Minibinder mutations against universal stress protein UspA

The target is universal stress protein UspA from Halobacteria.

Target sequence: MKRALVVIDDTDKHRELFAEAVEIVRGTDAELELFSWVTPDEFESDVETLEAAEQAGGGTYSNATANDIVTNFAHEFAEAVCGSNLPQYDVSSAVTEDDAVAEHILDAARQSDCDHIFLVGRRRSPTGKVLFGDVAQEVILNFDGNVTVSMS

Starting binder sequence: SPDRKLTVTVRRDGKDLFTIKETEGSAPKVFRGDDDEPDEEAVELLRRFMRFASSPREAIALLIAYLKSQ

Modelled complex:
């Protein structure tokens, strides 16, 4: 392992996976990259919330960008999970729909020369059928390296 | 010469369940937990998926989807 990308999200499973990935990274001399993402609708809602808080505060705050909103989550996530054991890490982020997130993960991993991807596997659809196009499935089909999939 | 090989590790409840290793010119190998020898039942299941898959990687993806459903 030279460089690992960990997909993060605000769930207990993602926190558990990140903690496990950090332990593995600390046991090697590997670099760490966090990948964070939101949908366009979630991003719009976050911007509206920030704008409302700025207006209620009676002043103007700095203009947060899409990148700042998503990147700030990644920093807070890492601090919350690791605290004083926080390794050095980079952040990559995307605003994307669910059906395109795998492409962004692969692009980030390739651009940074990651040889390992950690992600939470989703259950199959509520109808029980096996779906190609799940994020984990798309990553496995297209990544040359190591993939760790955590199941619920 | 094995370059750009896929290895998939499947975890559940903080434990490694399966490791699936892409191989050159043969069916991928499937290992249970930390076992040093391939799991023959899992290899047979993978061979069944390979009859429907267009590639060894697609068969691995099908196996993982099946394991998620268990």
């Amino acid at each position: 392992m030279k460089r690992a990308l960990v997909v993060i999200d605000d769930t207990d499973k993602h926190r558990e996976l990140f903690a496990e990935a950090v332990e593995i990274v600390r046991g090697t001399d590997a670099e760490l990259e966090l990948f964070s993402w939101v949908t366009p609708d979630e991003f719009e809602s976050d911007v509206e919330t920030l704008e409302a808080a700025e207006q209620a505060g009676g002043g103007t705050y700095s203009n947060a960008t899409a990148n700042d909103i998503v990147t700030n989550f990644a920093h807070e996530f890492a601090e919350a999970v690791c605290g004083s054991n926080l390794p050095q890490y980079d952040v990559s982020s995307a605003v994307t729909e669910d059906d395109a997130v795998a492409e962004h993960i692969l692009d980030a991993a390739r651009q940074s020369d990651c040889d390992h991807i950690f992600l939470v596997g989703r259950r199959r659809s509520p109808t029980g059928k096996v779906l190609f196009g799940d994020v984990a499935q798309e990553v496995i089909l297209n990544f040359d390296g190591n993939v760790t999939v955590s199941m619920s | 010469s094995p370059d750009r090989k896929l290895t998939v590790t499947v975890r559940r409840d903080g434990k490694d369940l399966f490791t699936i290793k892409e191989t050159e010119g043969s069916a991928p190998k499937v290992f249970r937990g930390d076992d040093d020898e391939p799991d023959e039942e899992a290899v047979e299941l993978l061979r069944r998926f390979m009859r429907f898959a267009s590639s060894p990687r697609e068969a691995i993806a099908l196996l993982i989807a099946y394991l998620k459903s268990q």

All structures and binding effects here, however plausible, are computed predictions rather than measurements.

Round 1. Would the K5T+R57L variant be preferred over the template, meaning the best binder so far?

Result: No, the template is predicted to bind better. Its loop residue K5 only grazes the target, but R57, on helix 2, lies against target L141, hydrogen-bonds to the F143 backbone and forms a salt bridge with D144. Leucine can make neither polar link, a likely cost, though the mutations come together and the variant has no reliable pose.

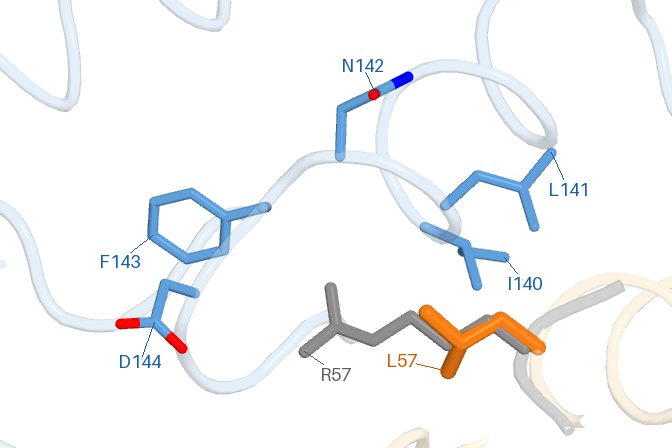
R57L near target L141, F143 and D144, with the old side chain gray, the new one orange and target residues blue. Only one of the repeated predictions is pictured each time, with dashes for its possible hydrogen bonds; a bond that most other predictions lack is treated as absent in the text.

Round 2. How does L6V+I64A affect the binder compared with the template?

Result: It probably underperforms. Both L6 in the loop and I64 on helix 2 rest against target I140. Shortening both may leave that hydrophobic side chain poorly covered, but the variant's placement is too uncertain to tell.

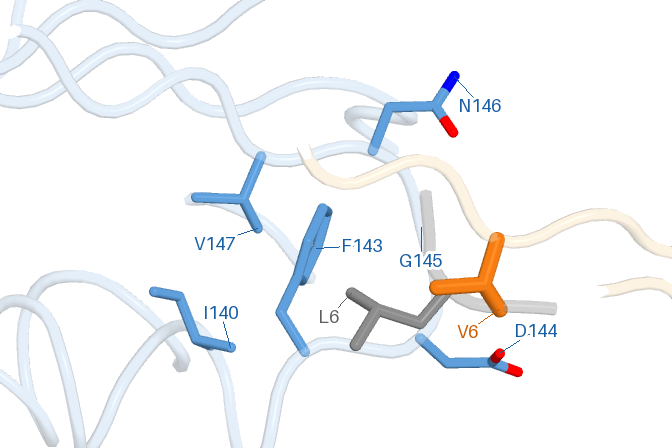
L6V near target I140 and the F143 to V147 stretch.

Round 3. Does V10Q hurt or help binding?

Result: It hurts, by prediction. V10, on binder strand 1, touches target M151. A polar amide plausibly suits that greasy neighbor less well, although no dependable pose shows it.

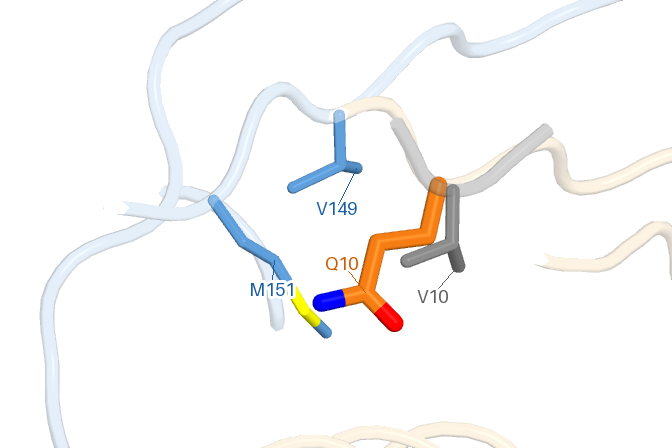
V10Q laid onto the template's pose, beside target V149 and M151.

Round 4. Would L6Y be a better choice than the template?

Result: No, the template is expected to bind better. Tyrosine may be too bulky for leucine's place against target I140; the model cannot position this variant with confidence.

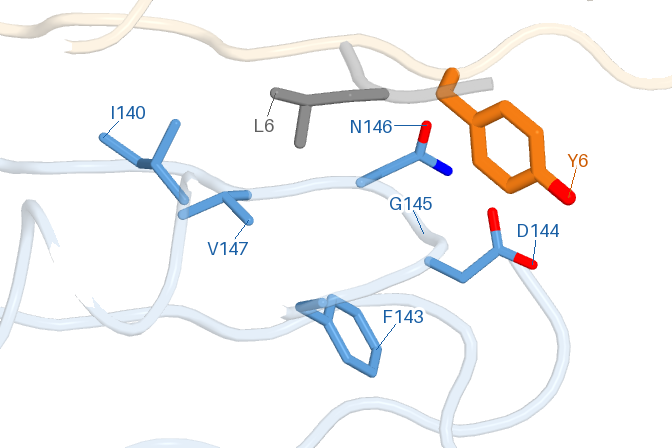
L6Y near target I140, D144 and G145.

Round 5. How does I64V compare with the template?

Result: It probably outperforms it by a wide margin, and becomes the new template. Valine keeps isoleucine's contact with target I140 while being one carbon smaller. It may fit more comfortably, but the contacts alone do not explain the gain.

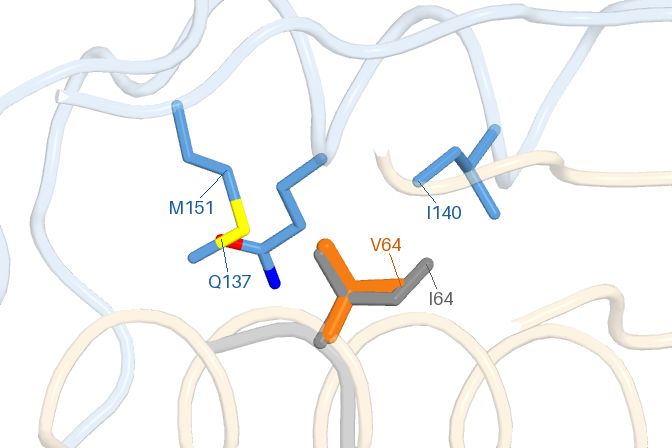
I64V among target Q137, I140 and M151.

Round 6. Is L62E a help or a hindrance?

Result: A large predicted help, and it joins I64V in the template. On helix 2, leucine's contact with target V130 gives way to a salt bridge from glutamate to target R124, and binder E58 now touches target L141. Pairing with the positive arginine likely serves this position better than hydrophobic packing.

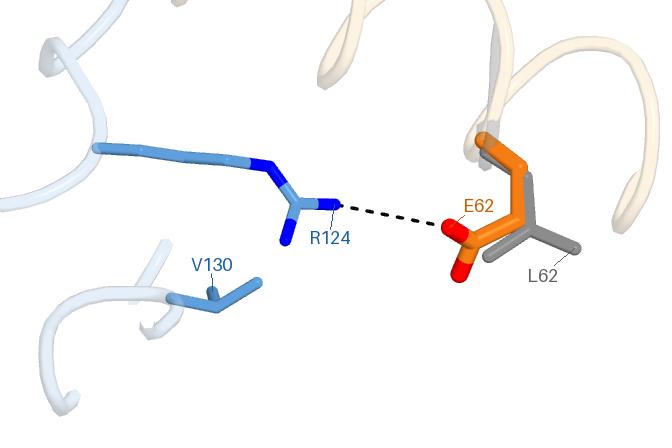
L62E beside target R124 and V130.

Round 7. Would R11W+G14R engage the target better than the template?

Result: No, the template is predicted to bind far better. On strand 1, W11 keeps the backbone hydrogen bonds to target V149 and M151 and spreads over L17, I24 and F118, but gives up R11's salt bridge to target E20. R14 bridges to E20 instead, where glycine hardly reached. Binder R4 also leaves target D113 to D115 and pairs with D144. Neither mutation can be blamed alone, but the added hydrophobic contact does not rescue the pair.

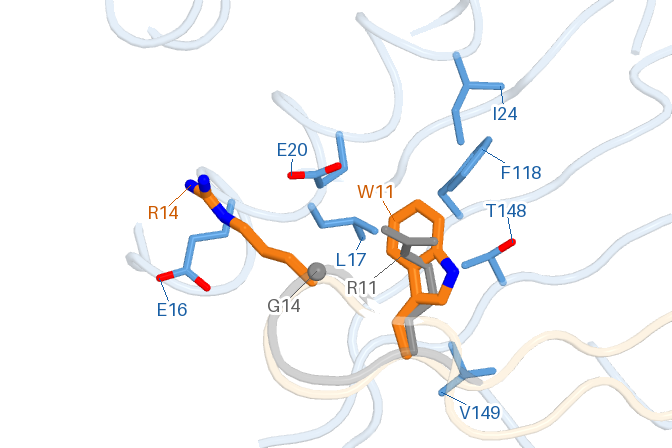
R11W+G14R near target L17, E20, I24 and F118.

Round 8. What does R57N do relative to the template?

Result: It probably underperforms badly. No trustworthy pose emerges. Asparagine is polar but short and neutral, suggesting that arginine's reach or charge matters beside target F143 and D144.

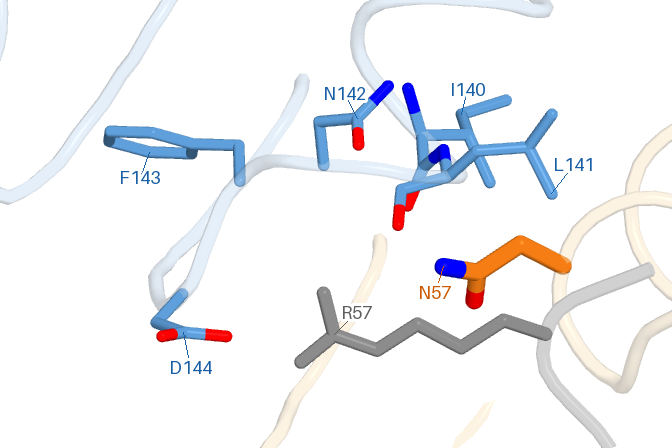
R57N laid onto the template's pose, near target L141, F143 and D144.

Round 9. Does R57M+K68Y hurt or help?

Result: It hurts greatly in the model, and the binder shifts position. M57 lies against target F132, Q137, I140 and L141, without arginine's polar links. On the same helix, K68 had a salt bridge to target D134, a hydrogen bond to the R122 backbone and contact with G121 and M151; Y68 merely leans on R124. Losing both charged anchors may explain the shift, though their shares cannot be separated.

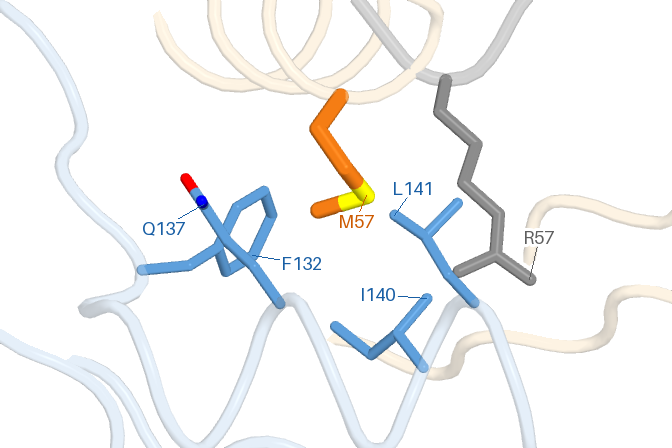
R57M near target F132, Q137, I140 and L141, with the old binder laid onto the new pose.

Round 10. Would E62A be preferred over the template?

Result: No, the template is expected to bind better. Alanine loses the salt bridge to target R124 and makes no lasting contact. This supports the idea that glutamate contributes something itself, beyond removing the original leucine.

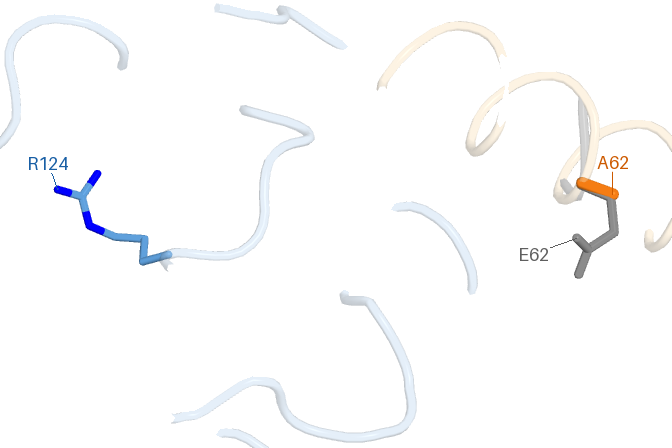
E62A beside target R124.

Round 11. How does V64I affect the binder?

Result: It probably falls far below the template. The restored isoleucine touches target F132 rather than I140, valine's partner. Together with round 5, this suggests a tight size preference, with or without E62.

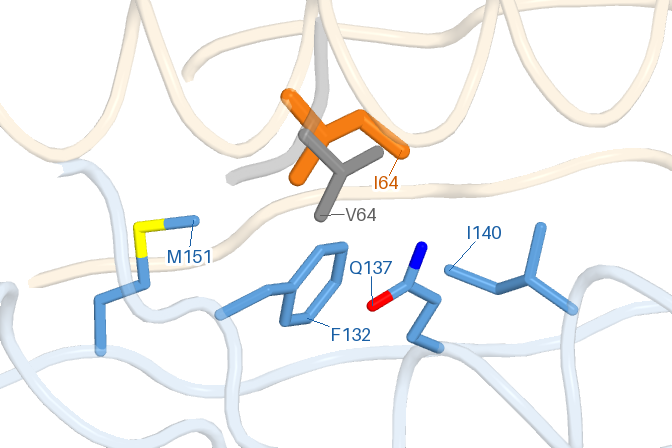
V64I among target F132, Q137, I140 and M151.

Round 12. Is K5Q+T9M good or bad for binding?

Result: Bad, by prediction. Q5 gains a backbone hydrogen bond to target G145, and M9 retains threonine's backbone pairing with V147 and V149. However, binder R4 loses its hold on target D113 to D115, including a salt bridge. That may be the cost, or methionine may support the strand less well than threonine.

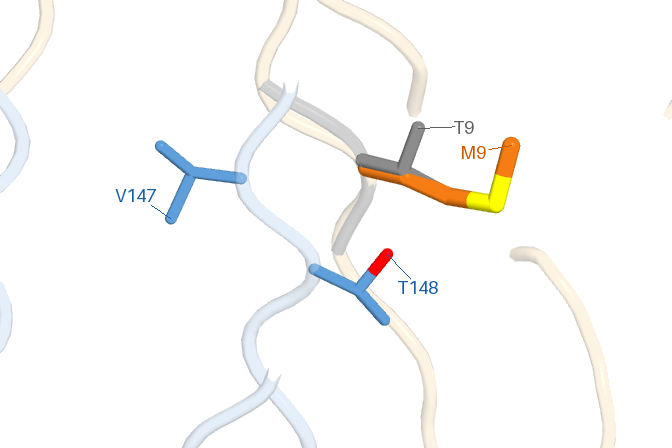
T9M beside target V147 and T148.

Round 13. Would R57Q+L67V beat the template?

Result: No, the template is predicted to bind much better, and the variant's pose is unresolved. Binder L67 only brushes target M151, whereas glutamine removes the charge facing D144. Position 57 is the likelier cause, but is not isolated here.

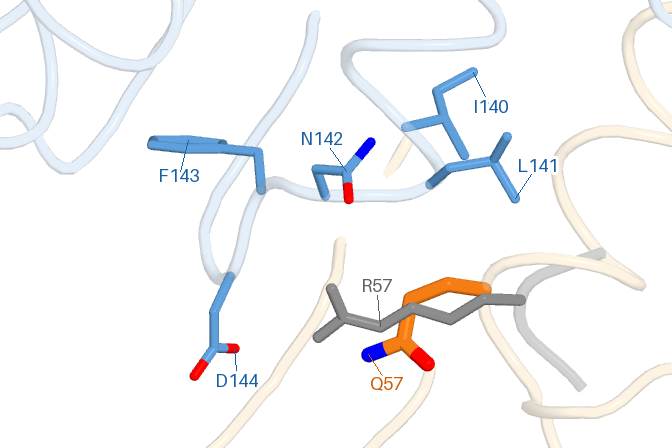
R57Q near target L141, F143 and D144.

Round 14. How does S1H measure up to the template?

Result: It probably matches it, and the template stays. Serine and histidine alike scarcely reach target D144 from the binder's tip, so there seems little to gain or lose.

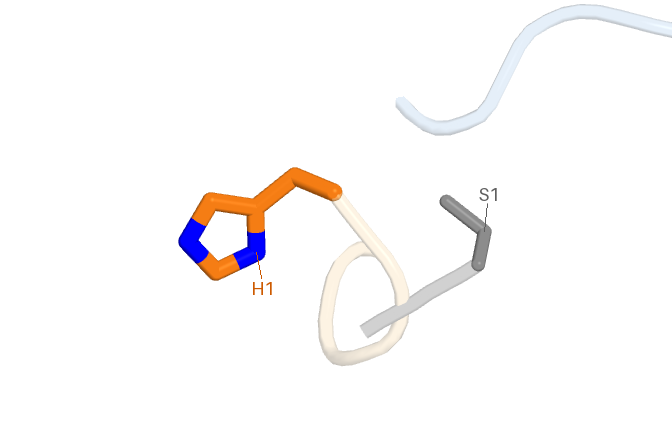
S1H, with the old binder laid onto the new pose and no target residue close enough to draw.

Round 15. Does V10L+L17V hurt or help?

Result: It is predicted to help, and both mutations enter the template. L10 keeps valine's contact with target M151 and also reaches V149, while binder A61 replaces E58 against target L141. Binder position 17, on strand 2, has no persistent target contact either way. Fuller hydrophobic packing at 10 is a plausible reason, but an indirect effect of V17 remains possible.

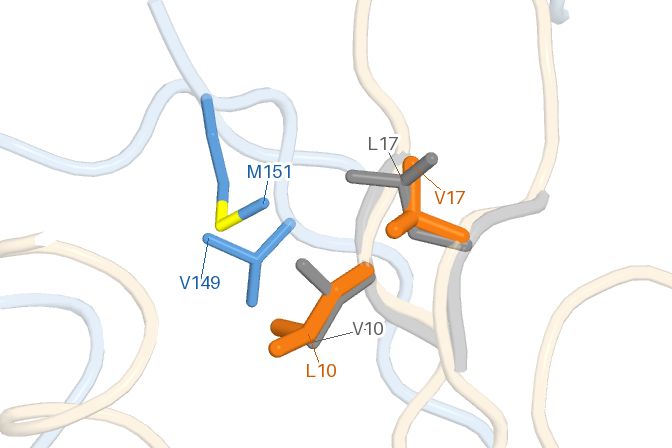
V10L+L17V, with target V149 and M151.

Round 16. Would R57L on its own be preferred over the template?

Result: No, the template is expected to bind far better. Leucine loses the links to target F143 and D144 and hardly meets L141, and binder L6 comes away from target I140. New hydrogen bonds from binder K5 and T7 evidently do not compensate.

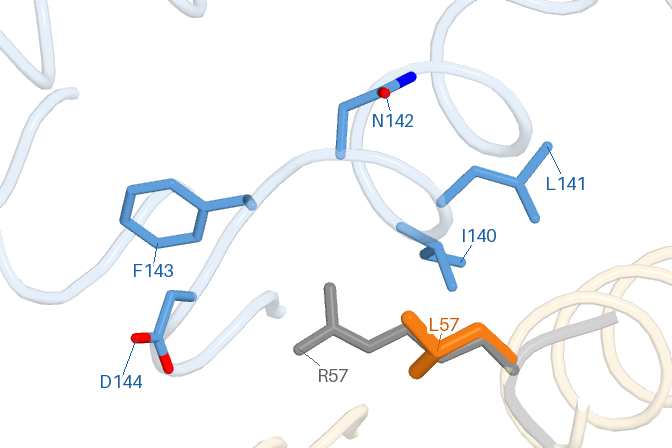
R57L near target I140, L141, F143 and D144.

Round 17. How does L6Y fare on the current template?

Result: It probably underperforms by a wide margin. Tyrosine leaves target I140 to lie against D144 and G145, hydrogen-bonding to D144. Binder T7 loses its backbone bond to target G145, and R57 its contact with L141. The ring seems to gain a polar contact at the expense of the surrounding fit.

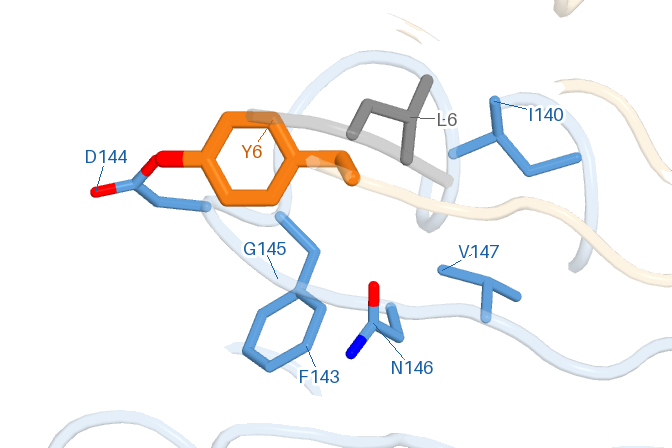
L6Y near target I140, D144 and G145.

Round 18. Does T9S+R57H hurt or help?

Result: It hurts, according to the prediction. S9 preserves the strand pairing and touches target T148. H57 stays against target L141 and hydrogen-bonds to D144, but lacks the salt bridge and the F143 backbone bond; binder L6 also loses target I140. Histidine looks like a partial substitute for arginine, though T9S may share the blame.

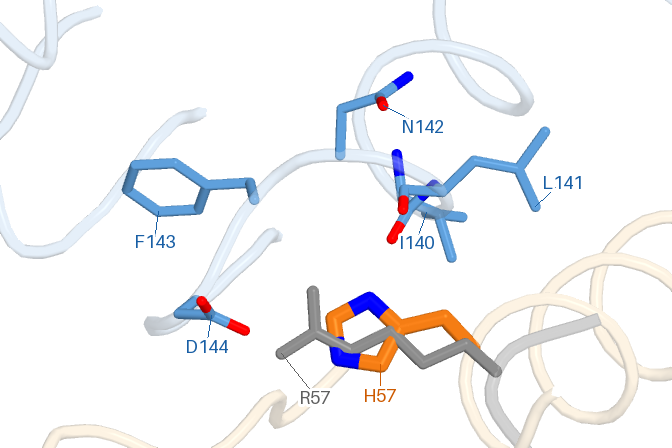
R57H near target L141, F143 and D144.

The best design is the round 15 template, carrying V10L+L17V+L62E+I64V, and it is predicted to bind far better than the start.

Final binder sequence: SPDRKLTVTLRRDGKDVFTIKETEGSAPKVFRGDDDEPDEEAVELLRRFMRFASSPREAIAELVAYLKSQ

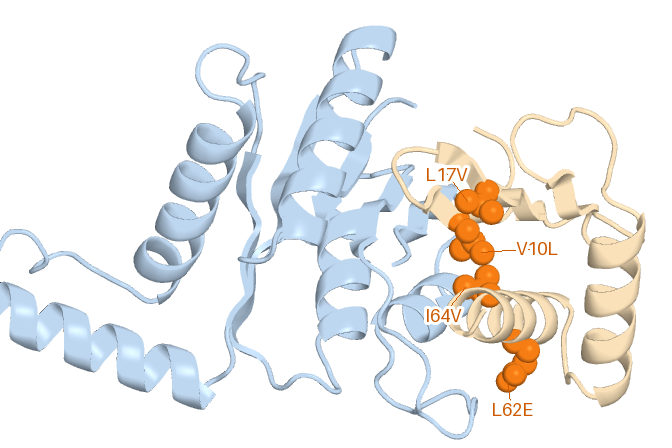
The final complex, with the target pale blue, the binder pale orange and the mutated side chains as orange spheres.

The predictions favor a binder strand that pairs through its backbone at 7, 9 and 11 with the target's G145 to M151 stretch. Beside it, they favor closely sized aliphatic side chains: binder L6, V8 and V64 against target I140, and L10 against V149 and M151, although L10 was only tried alongside V17.

Around this core, they favor complementary charges, most clearly binder R57 facing target D144 and the F143 backbone, and binder E62 facing target R124. The best design also pairs binder R4, R11 and K68 with target D113, E20 and D134, respectively, though none of these was mutated alone. The changes to avoid, by these predictions, are replacing R57, removing the charge at 62, or putting tyrosine at 6, glutamine at 10 or isoleucine at 64.